The binder covered a patch of helices and loops on a CBS domain-containing protein from Microcoleaceae, a surface where acidic side chains lay among hydrophobic ones. The structures described here were modeled, so every effect on binding is a prediction.

Target sequence: MSTTIYDNQHLLEQAIDLKPPVLPPDTPLKVAIAAMTEASASCVLIAFERQPIGILTERDVVEITASEIPLAGLTISEVMTQQDI

Starting antibody Fv: VH: EVQLLESGGGLVQPGGSLRLSCAASGFSMSDYTMSWVRQAPGKGLEWVSAILASGDSTYYADSVKGRFTISRDNSKNTLYLQMNSLRAEDTAVYYCVKDLRESRGYPIPTLASWGRGTTVTVSS VL: QSVLTQPPSVSEAPGQRVTIACSGSSSILGYYFVSWYQQLPGKAPTLLIYYHIQRPSGVSDRFSGSKSGTSASLAISGLQSEDEADYYCAAGRFRSVKVVFGGGTKVTVL

Folding the sequences together gives this model.
């Protein structure tokens, strides 16, 4: 049964070829985390009027959680790394 | 409970130096980000400088960078602001400020506890 | 110039509600956390509101904050003579210790 070989190749291709989601700045943080997970991405990009303005990574999410800021009501623009530093 | 007492203000000529001190009680200064905020006579509030709880990371407003140095001595529970090359626009009441939360990760500045302030007058 | 704009003054009768606006660019208020400070005459400032809407312990629920897009506001309900003070909005960013203050608003109780 060659199901195992096909499944492994498919999984590797998914891990390699995924693009990060591009989200608007007012996206709730929980929605962005879900989008990261669904896309198997290590980050999301933030864009406003089709212009990139920031990035939010998995590491940023870990740091936000560790800082004990209430997550409800946070938007990704409030916690993103801005592009024009 | 929390008390912050600033001292070291006074009258100084332009180009002179002053060292401000802030004696803290009721909390351990090593656990908190500490800040200086100033207010010129009849004007609003201006953030001046901060020192993070963890390590020696220091930050300054552009208007004072290169002239002012924030430091602290945790064994004395005391915050300092060394002010060099003073200018007339540095004339203000200087407040010592403690952040609301203990340092846990990356804080958002929350200026919770303020001293009564010490007055610095730079005049020729 | 201040990057956060507040009206220079507002006034209202005792018992009424007053609202203080704080405006800035979308790159400031859209991305920053807002706090509010009260400064009674001759006194040091005190923290009223942080993280847009949170009240520290001991602050009356007559004080409330809000934020929408490029604007934030502080409301004082049941206005009392002891509320006569200067009020400052402030903005700070995640991973920064820098604070930007508005120009301040004097509240007068008529």
């Amino acid at each position: 049964m060659s199901t195992t070989i096909y499944d492994n190749q498919h999984l590797l291709e998914q891990a390699i070829d995924l693009k990060p989601p591009v989200l608007p700045p007012d996206t709730p943080l929980k929605v962005a985390i879900a989008a990261m997970t669904e896309a198997s991405a290590s980050c999301v990009l933030i864009a406003f009027e089709r212009q990139p303005i920031g990035i939010l990574t998995e590491r940023d999410v870990v740091e936000i959680t560790a800082s004990e800021i209430p997550l409800a009501g946070l938007t990704i623009s409030e916690v993103m790394t801005q592009q024009d530093i | 409970e929390v008390q912050l007492l600033e001292s070291g203000g006074g009258l100084v000529q332009p180009g002179g130096s002053l060292r401000l001190s802030c004696a803290a009680s009721g909390f351990s200064m090593s656990d908190y980000t500490m800040s200086w905020v100033r207010q010129a006579p009849g004007k609003g509030l201006e953030w001046v400088s901060a020192i993070l709880a963890s390590g020696d990371s220091t930050y300054y407003a552009d208007s004072v960078k290169g002239r002012f140095t924030i430091s602290r001595d945790n064994s004395k529970n005391t915050l300092y602001l060394q002010m060099n090359s003073l200018r007339a626009e540095d004339t203000a009441v200087y407040y010592c400020v403690k952040d609301l939360r203990e340092s846990r990760g990356y804080p958002i500045p929350t200026l919770a506890s303020w001293g009564r302030g010490t007055t610095v007058t730079v005049s020729s | 110039q201040s990057v956060l704009t507040q009206p220079p003054s507002v006034s209202e009768a005792p018992g009424q509600r007053v609202t203080i606006a704080c405006s800035g660019s979308s790159s400031i208020l859209g991305y920053y956390f807002v706090s509010w400070y009260q400064q009674l005459p001759g006194k040091a400032p005190t923290l009223l509101i942080y993280y847009h809407i949170q009240r520290p312990s001991g602050v009356s629920d007559r004080f409330s904050g809000s934020k929408s897009g490029t604007s934030a506001s502080l409301a004082i309900s049941g206005l009392q003579s002891e509320d006569e003070a200067d009020y400052y909005c402030a903005a700070g960013r995640f991973r920064s210790v820098k604070v930007v203050f508005g120009g301040g608003t004097k509240v007068t109780v008529l």

H: and L: mark the binder's heavy and light chains, and residues without a prefix belong to the target. Numbering is sequential along each chain.

At the start, L:Arg95 formed salt bridges with Asp60 and Glu63. L:Phe33, L:His52 and L:Lys67 surrounded Glu78, while L:Phe94 rested on Ile64, Ile69 and Val79.

## Step 1: CDR-H3 and CDR-L1

The combination of H:R101Q, H:P107K and L:G30M scored above the starting design and was kept. L:Met30 retained glycine's backbone hydrogen bond to Ser77 and added a nonpolar contact with Pro25. H:Gln101 only grazed the target, and H:Lys107 made no steady contact. The new packing may have helped, though no edit was tested alone.

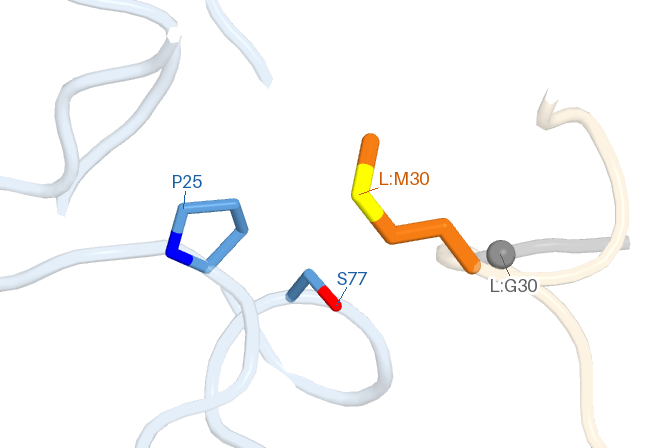
L:G30M beside Pro25 and Ser77, with the old side chain in gray, the new one in orange and target residues in blue. In every panel, a dashed line is a polar contact in that particular model; the text counts only contacts that most of the models share.

## Step 2: Positions L:33 and L:93

With L:F33Y and L:R93S, predicted binding was far weaker. L:Phe33 had lain against Leu74, Glu78 and Val79, and L:Arg93 had brushed Ser77, Met80 and Gln82. The variant could not be placed reliably on the target, leaving the effects of the added hydroxyl and the lost arginine unresolved.

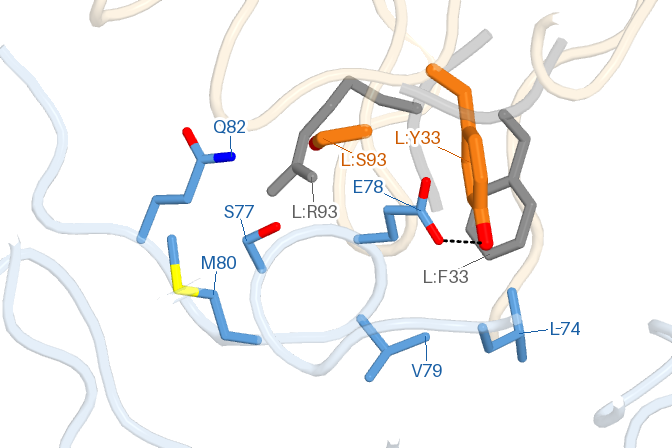
L:F33Y and L:R93S with Leu74, Ser77, Glu78, Val79, Met80 and Gln82.

## Step 3: Position L:54

L:Q54E was predicted to be harmless, but was not adopted. The glutamine in CDR-L2 had only skimmed Pro70 and Ala72, and glutamate skimmed Pro70, so there was apparently little to lose.

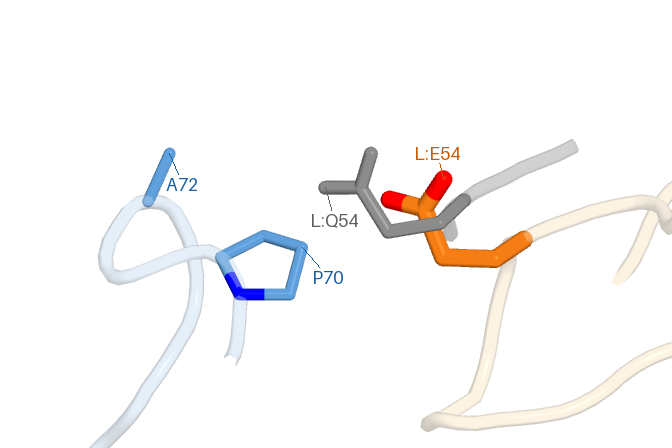
L:Q54E near Pro70 and Ala72.

## Step 4: Positions L:31 and L:52

Together, L:Y31V and L:H52N scored above the best design so far and were carried forward. Valine kept tyrosine's contact with Ser77 but gave up Met80 and Gln82. Asparagine preserved histidine's hydrogen bond to Glu78 with less bulk. L:Arg93 also bonded to the Met80 backbone, so the smaller residues may have let their neighbors fit better.

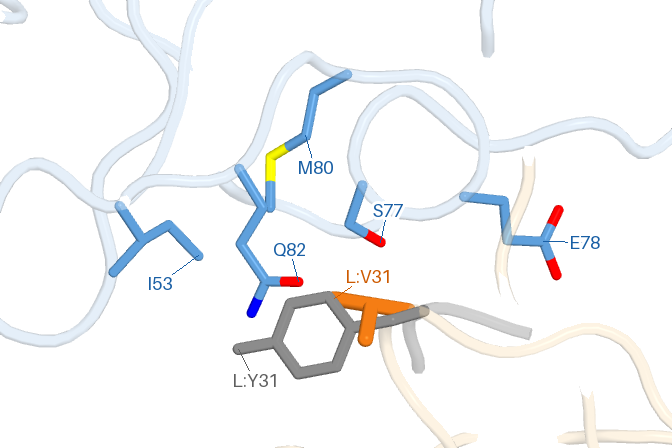
L:Y31V with Ile53, Ser77, Glu78, Met80 and Gln82.

## Step 5: Position L:93

L:R93N was predicted to be very harmful. This CDR-L3 arginine had hydrogen-bonded to Gln82 and the backbones of Glu78 and Met80. Asparagine, shorter and neutral, hardly reached the target, and L:Arg95 lost its salt bridge to Glu63. New CDR-L2 contacts did not compensate.

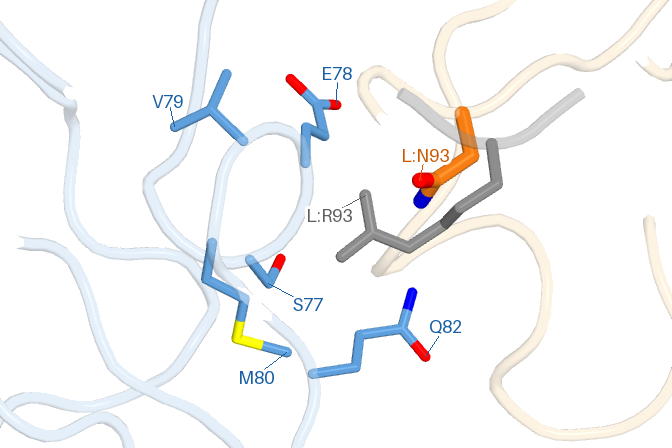
L:R93N with Ser77, Glu78, Val79, Met80 and Gln82.

## Step 6: Positions L:30 and L:94

The pair L:M30W and L:F94L scored below the best design so far. Tryptophan extended methionine's packing from Pro25 to Phe48 and Ile53, while leucine kept phenylalanine's contact with Val79 but lost Ile64. Either the bulkier residue or the lost ring could have been responsible.

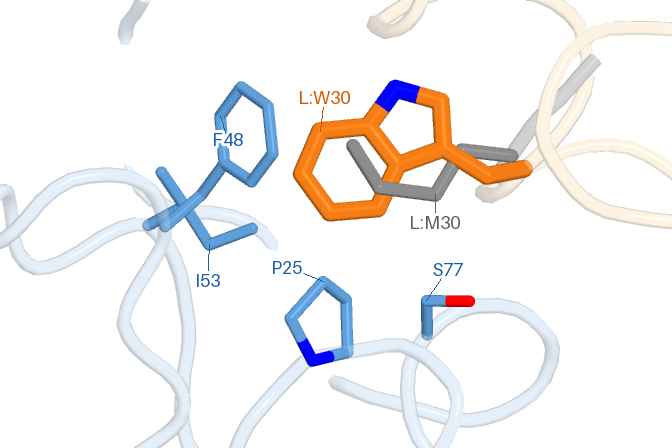
L:M30W with Pro25, Phe48, Ile53 and Ser77.

## Step 7: CDR-L1 and CDR-L3

Predicted binding was weaker after L:Y32E, L:F33D and L:R95K. L:Asp33 lost the ring's contacts with Leu74 and Val79 and put a negative charge close to Glu78, which L:Glu32 grazed as tyrosine had. L:Lys95 paired with Asp60 but no longer with Glu63. Repulsion and the missing salt bridge were both plausible costs.

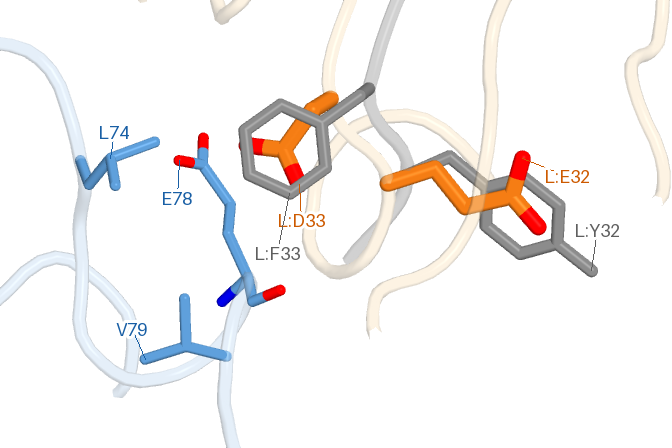
L:F33D and L:Y32E with Leu74, Glu78 and Val79.

## Step 8: Positions H:53 and L:93

H:A53G with L:R93K scored about level with the best design so far, which stayed in place. Neither residue at H:53 made steady contact. Lysine lost arginine's bonds to the target backbone but kept the one to Gln82. Set beside asparagine, this suggested that length and positive charge mattered more than those backbone bonds.

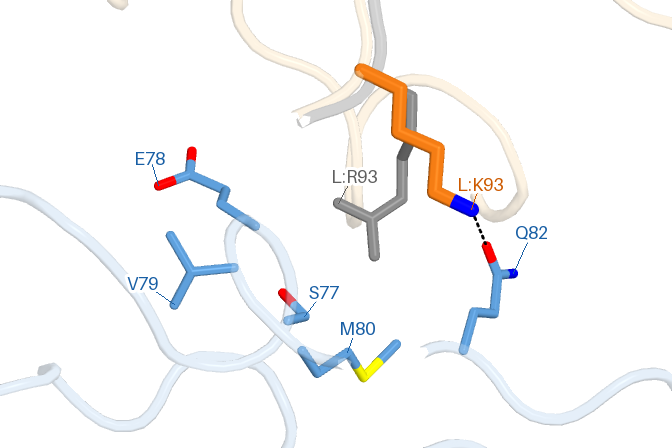
L:R93K with Ser77, Glu78, Val79, Met80 and Gln82.

## Step 9: Position L:95

L:R95H made predicted binding far weaker. Arginine had bridged Asp60 and Glu63, and with histidine no dependable model of the complex emerged. A shorter, mostly neutral side chain probably suited this acidic helix poorly.

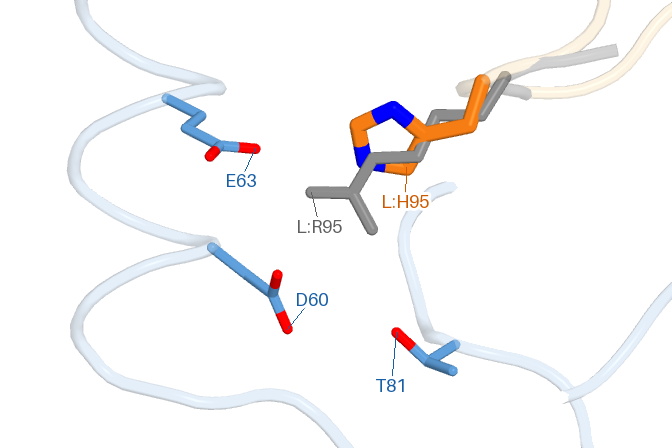
L:R95H with Asp60, Glu63 and Thr81.

## Step 10: Position L:52

L:N52E scored far below the best design so far. Asparagine had hydrogen-bonded to Glu78, whereas the glutamate variant's position on the target was uncertain. Histidine and asparagine can both donate hydrogen bonds; a charged glutamate cannot, and would be expected to repel Glu78.

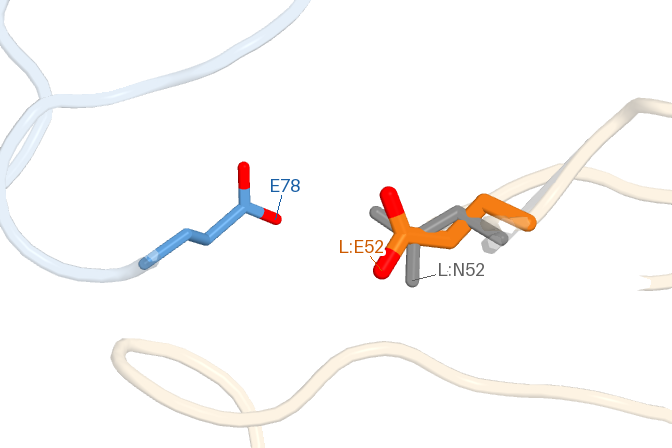
L:N52E and Glu78.

## Step 11: Position L:33

L:F33V was predicted to be very helpful and was kept. Valine still packed against Leu74 and Glu78, but gave up Val79. In CDR-L2, L:Asn52 gained a hydrogen bond to the Gly73 backbone, and L:Ile53 settled against Ala72 and Gly73. Removing the ring may have let that loop sit closer, even as L:Arg93 lost its bonds to the target backbone.

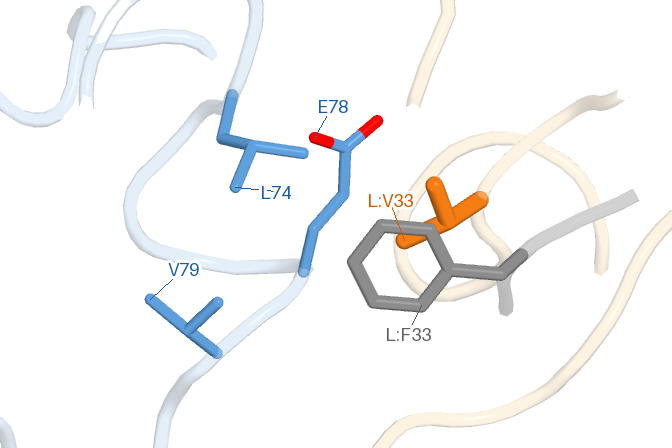
L:F33V with Leu74, Glu78 and Val79.

## Step 12: Positions H:107, L:32 and L:94

H:K107F, L:Y32F and L:F94W were jointly predicted to be harmful. H:Phe107 reached Glu63, where lysine had made no steady contact, and L:32 remained marginal. L:Trp94 added packing on Ile64 and Ile69 and a hydrogen bond to the Val79 backbone. These added contacts did not explain the decline.

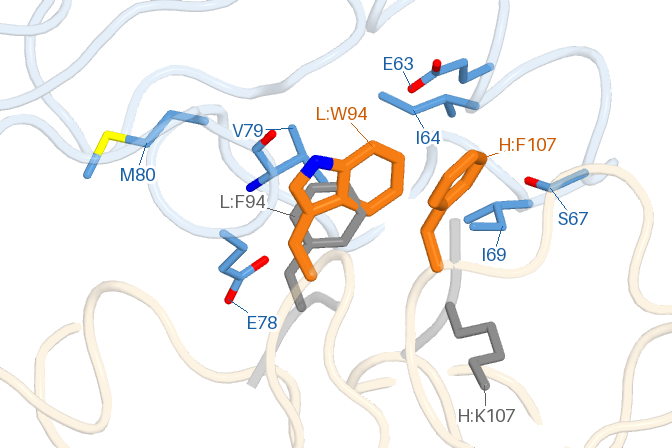
L:F94W and H:K107F with Glu63, Ile64, Ser67, Ile69, Glu78, Val79 and Met80.

## Step 13: The light-chain loops

A variant carrying L:Y32E, L:I53L and L:R95L scored far below the best design so far. L:Leu53 kept Gly73 but lost Ala72. L:Arg95 had by now only brushed Thr81, and leucine made no steady contact. With L:Glu32 near Glu78, the shift toward negative charge may have hurt more than these small contact changes suggested.

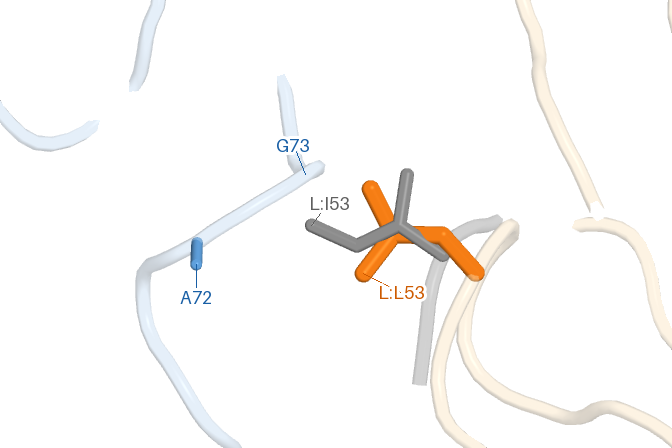
L:I53L beside Ala72 and Gly73.

## Step 14: Positions H:101, L:30 and L:33

After H:Q101L, L:M30L and L:V33H, predicted binding was far weaker. H:Leu101 traded glutamine's hydrogen bond to the Ser67 backbone for packing on Ile69, and L:His33 lost valine's close fit against Leu74 and Glu78. L:Leu30 reproduced methionine's contacts, making the other edits likelier causes.

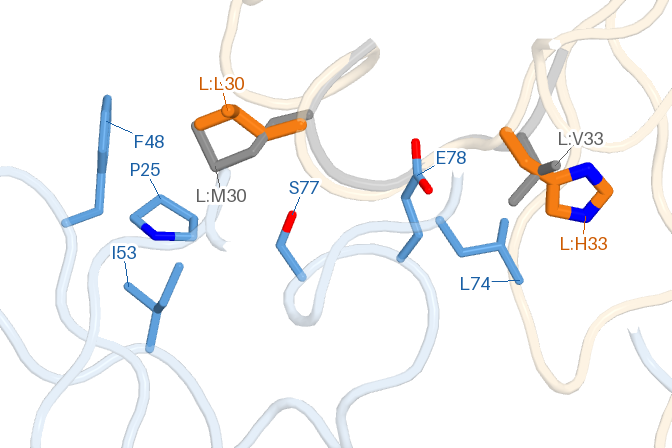
L:M30L and L:V33H with Pro25, Phe48, Ile53, Leu74, Ser77 and Glu78.

## Step 15: CDR-L1 and CDR-L2

The set L:M30G, L:Y32R and L:I53R was predicted to be strongly harmful. Glycine kept the backbone bond to Ser77 but left Pro25 and Phe48 uncovered. L:Arg32 only grazed Glu78, and L:Arg53 touched the same residues as isoleucine, so neither found a salt bridge. L:Gln54 also lost its hydrogen bond to the Ala72 backbone. No single edit could be assigned the loss.

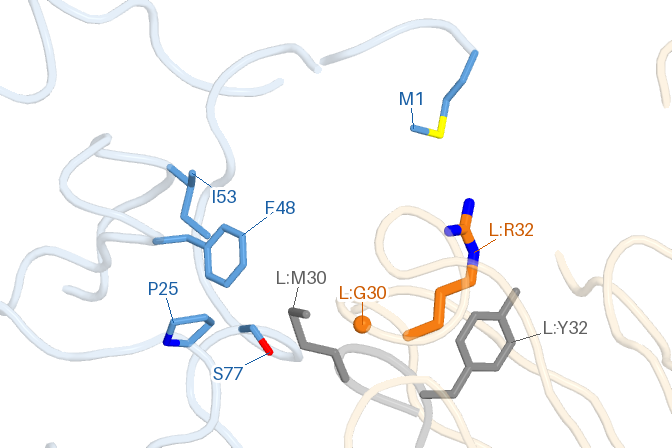
L:M30G and L:Y32R with Met1, Pro25, Phe48, Ile53 and Ser77.

## Step 16: Position L:54

L:Q54E scored far below the best design so far. Glutamine now packed on Pro70 and hydrogen-bonded to the Ala72 backbone; glutamate kept only the packing. The edit had been tolerated in step 3, before that bond existed, so its cost apparently depended on how closely CDR-L2 sat.

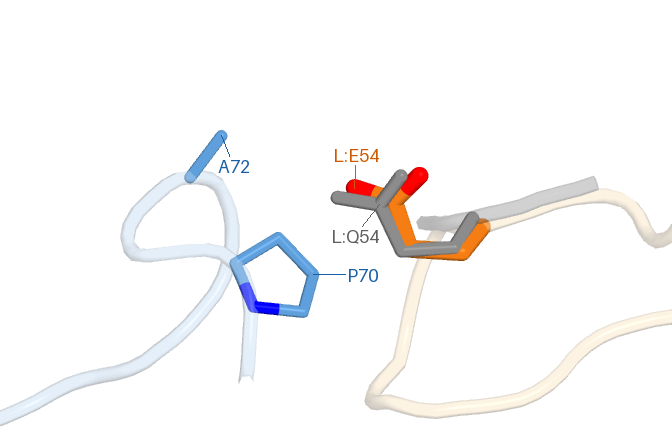
L:Q54E with Pro70 and Ala72.

## The resulting design

The best design overall came from step 11 and carried H:R101Q, H:P107K, L:G30M, L:Y31V, L:F33V and L:H52N. Its interface was modeled with confidence, and its predicted binding was far stronger than at the start.

Final sequence: VH: EVQLLESGGGLVQPGGSLRLSCAASGFSMSDYTMSWVRQAPGKGLEWVSAILASGDSTYYADSVKGRFTISRDNSKNTLYLQMNSLRAEDTAVYYCVKDLQESRGYKIPTLASWGRGTTVTVSS VL: QSVLTQPPSVSEAPGQRVTIACSGSSSILMVYVVSWYQQLPGKAPTLLIYYNIQRPSGVSDRFSGSKSGTSASLAISGLQSEDEADYYCAAGRFRSVKVVFGGGTKVTVL

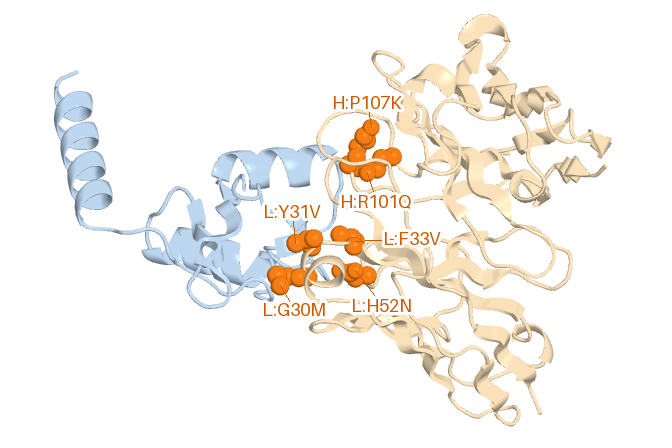
The final complex, with the target in pale blue, the binder in pale orange and side chains that differ from the start as orange spheres.

## What this target wants

The predictions favored a compact nonpolar residue at L:33 against Leu74, and neutral hydrogen-bond donors at L:52 and L:54 facing Glu78 and the Ala72–Gly73 backbone. They also favored a long, positive side chain at L:93 beside Gln82, and arginine at L:95, although its salt bridges did not persist.

Support was less direct for methionine at L:30 over Pro25 and Phe48, valine at L:31, isoleucine at L:53, phenylalanine at L:94 on Val79 and glutamine at H:101 beside Ser67, since these were only changed in groups. H:Tyr106 on the acidic helix, H:Ile108 and L:Tyr51 on Ile69, and L:Lys67 paired with Glu78 also carried the modeled interface but were never varied.

The predictions argued against acidic residues near Glu78 or at a closely seated L:54, and against short replacements for the CDR-L3 arginines. Larger aromatic residues added contacts, but the designs carrying them were not predicted to bind more strongly.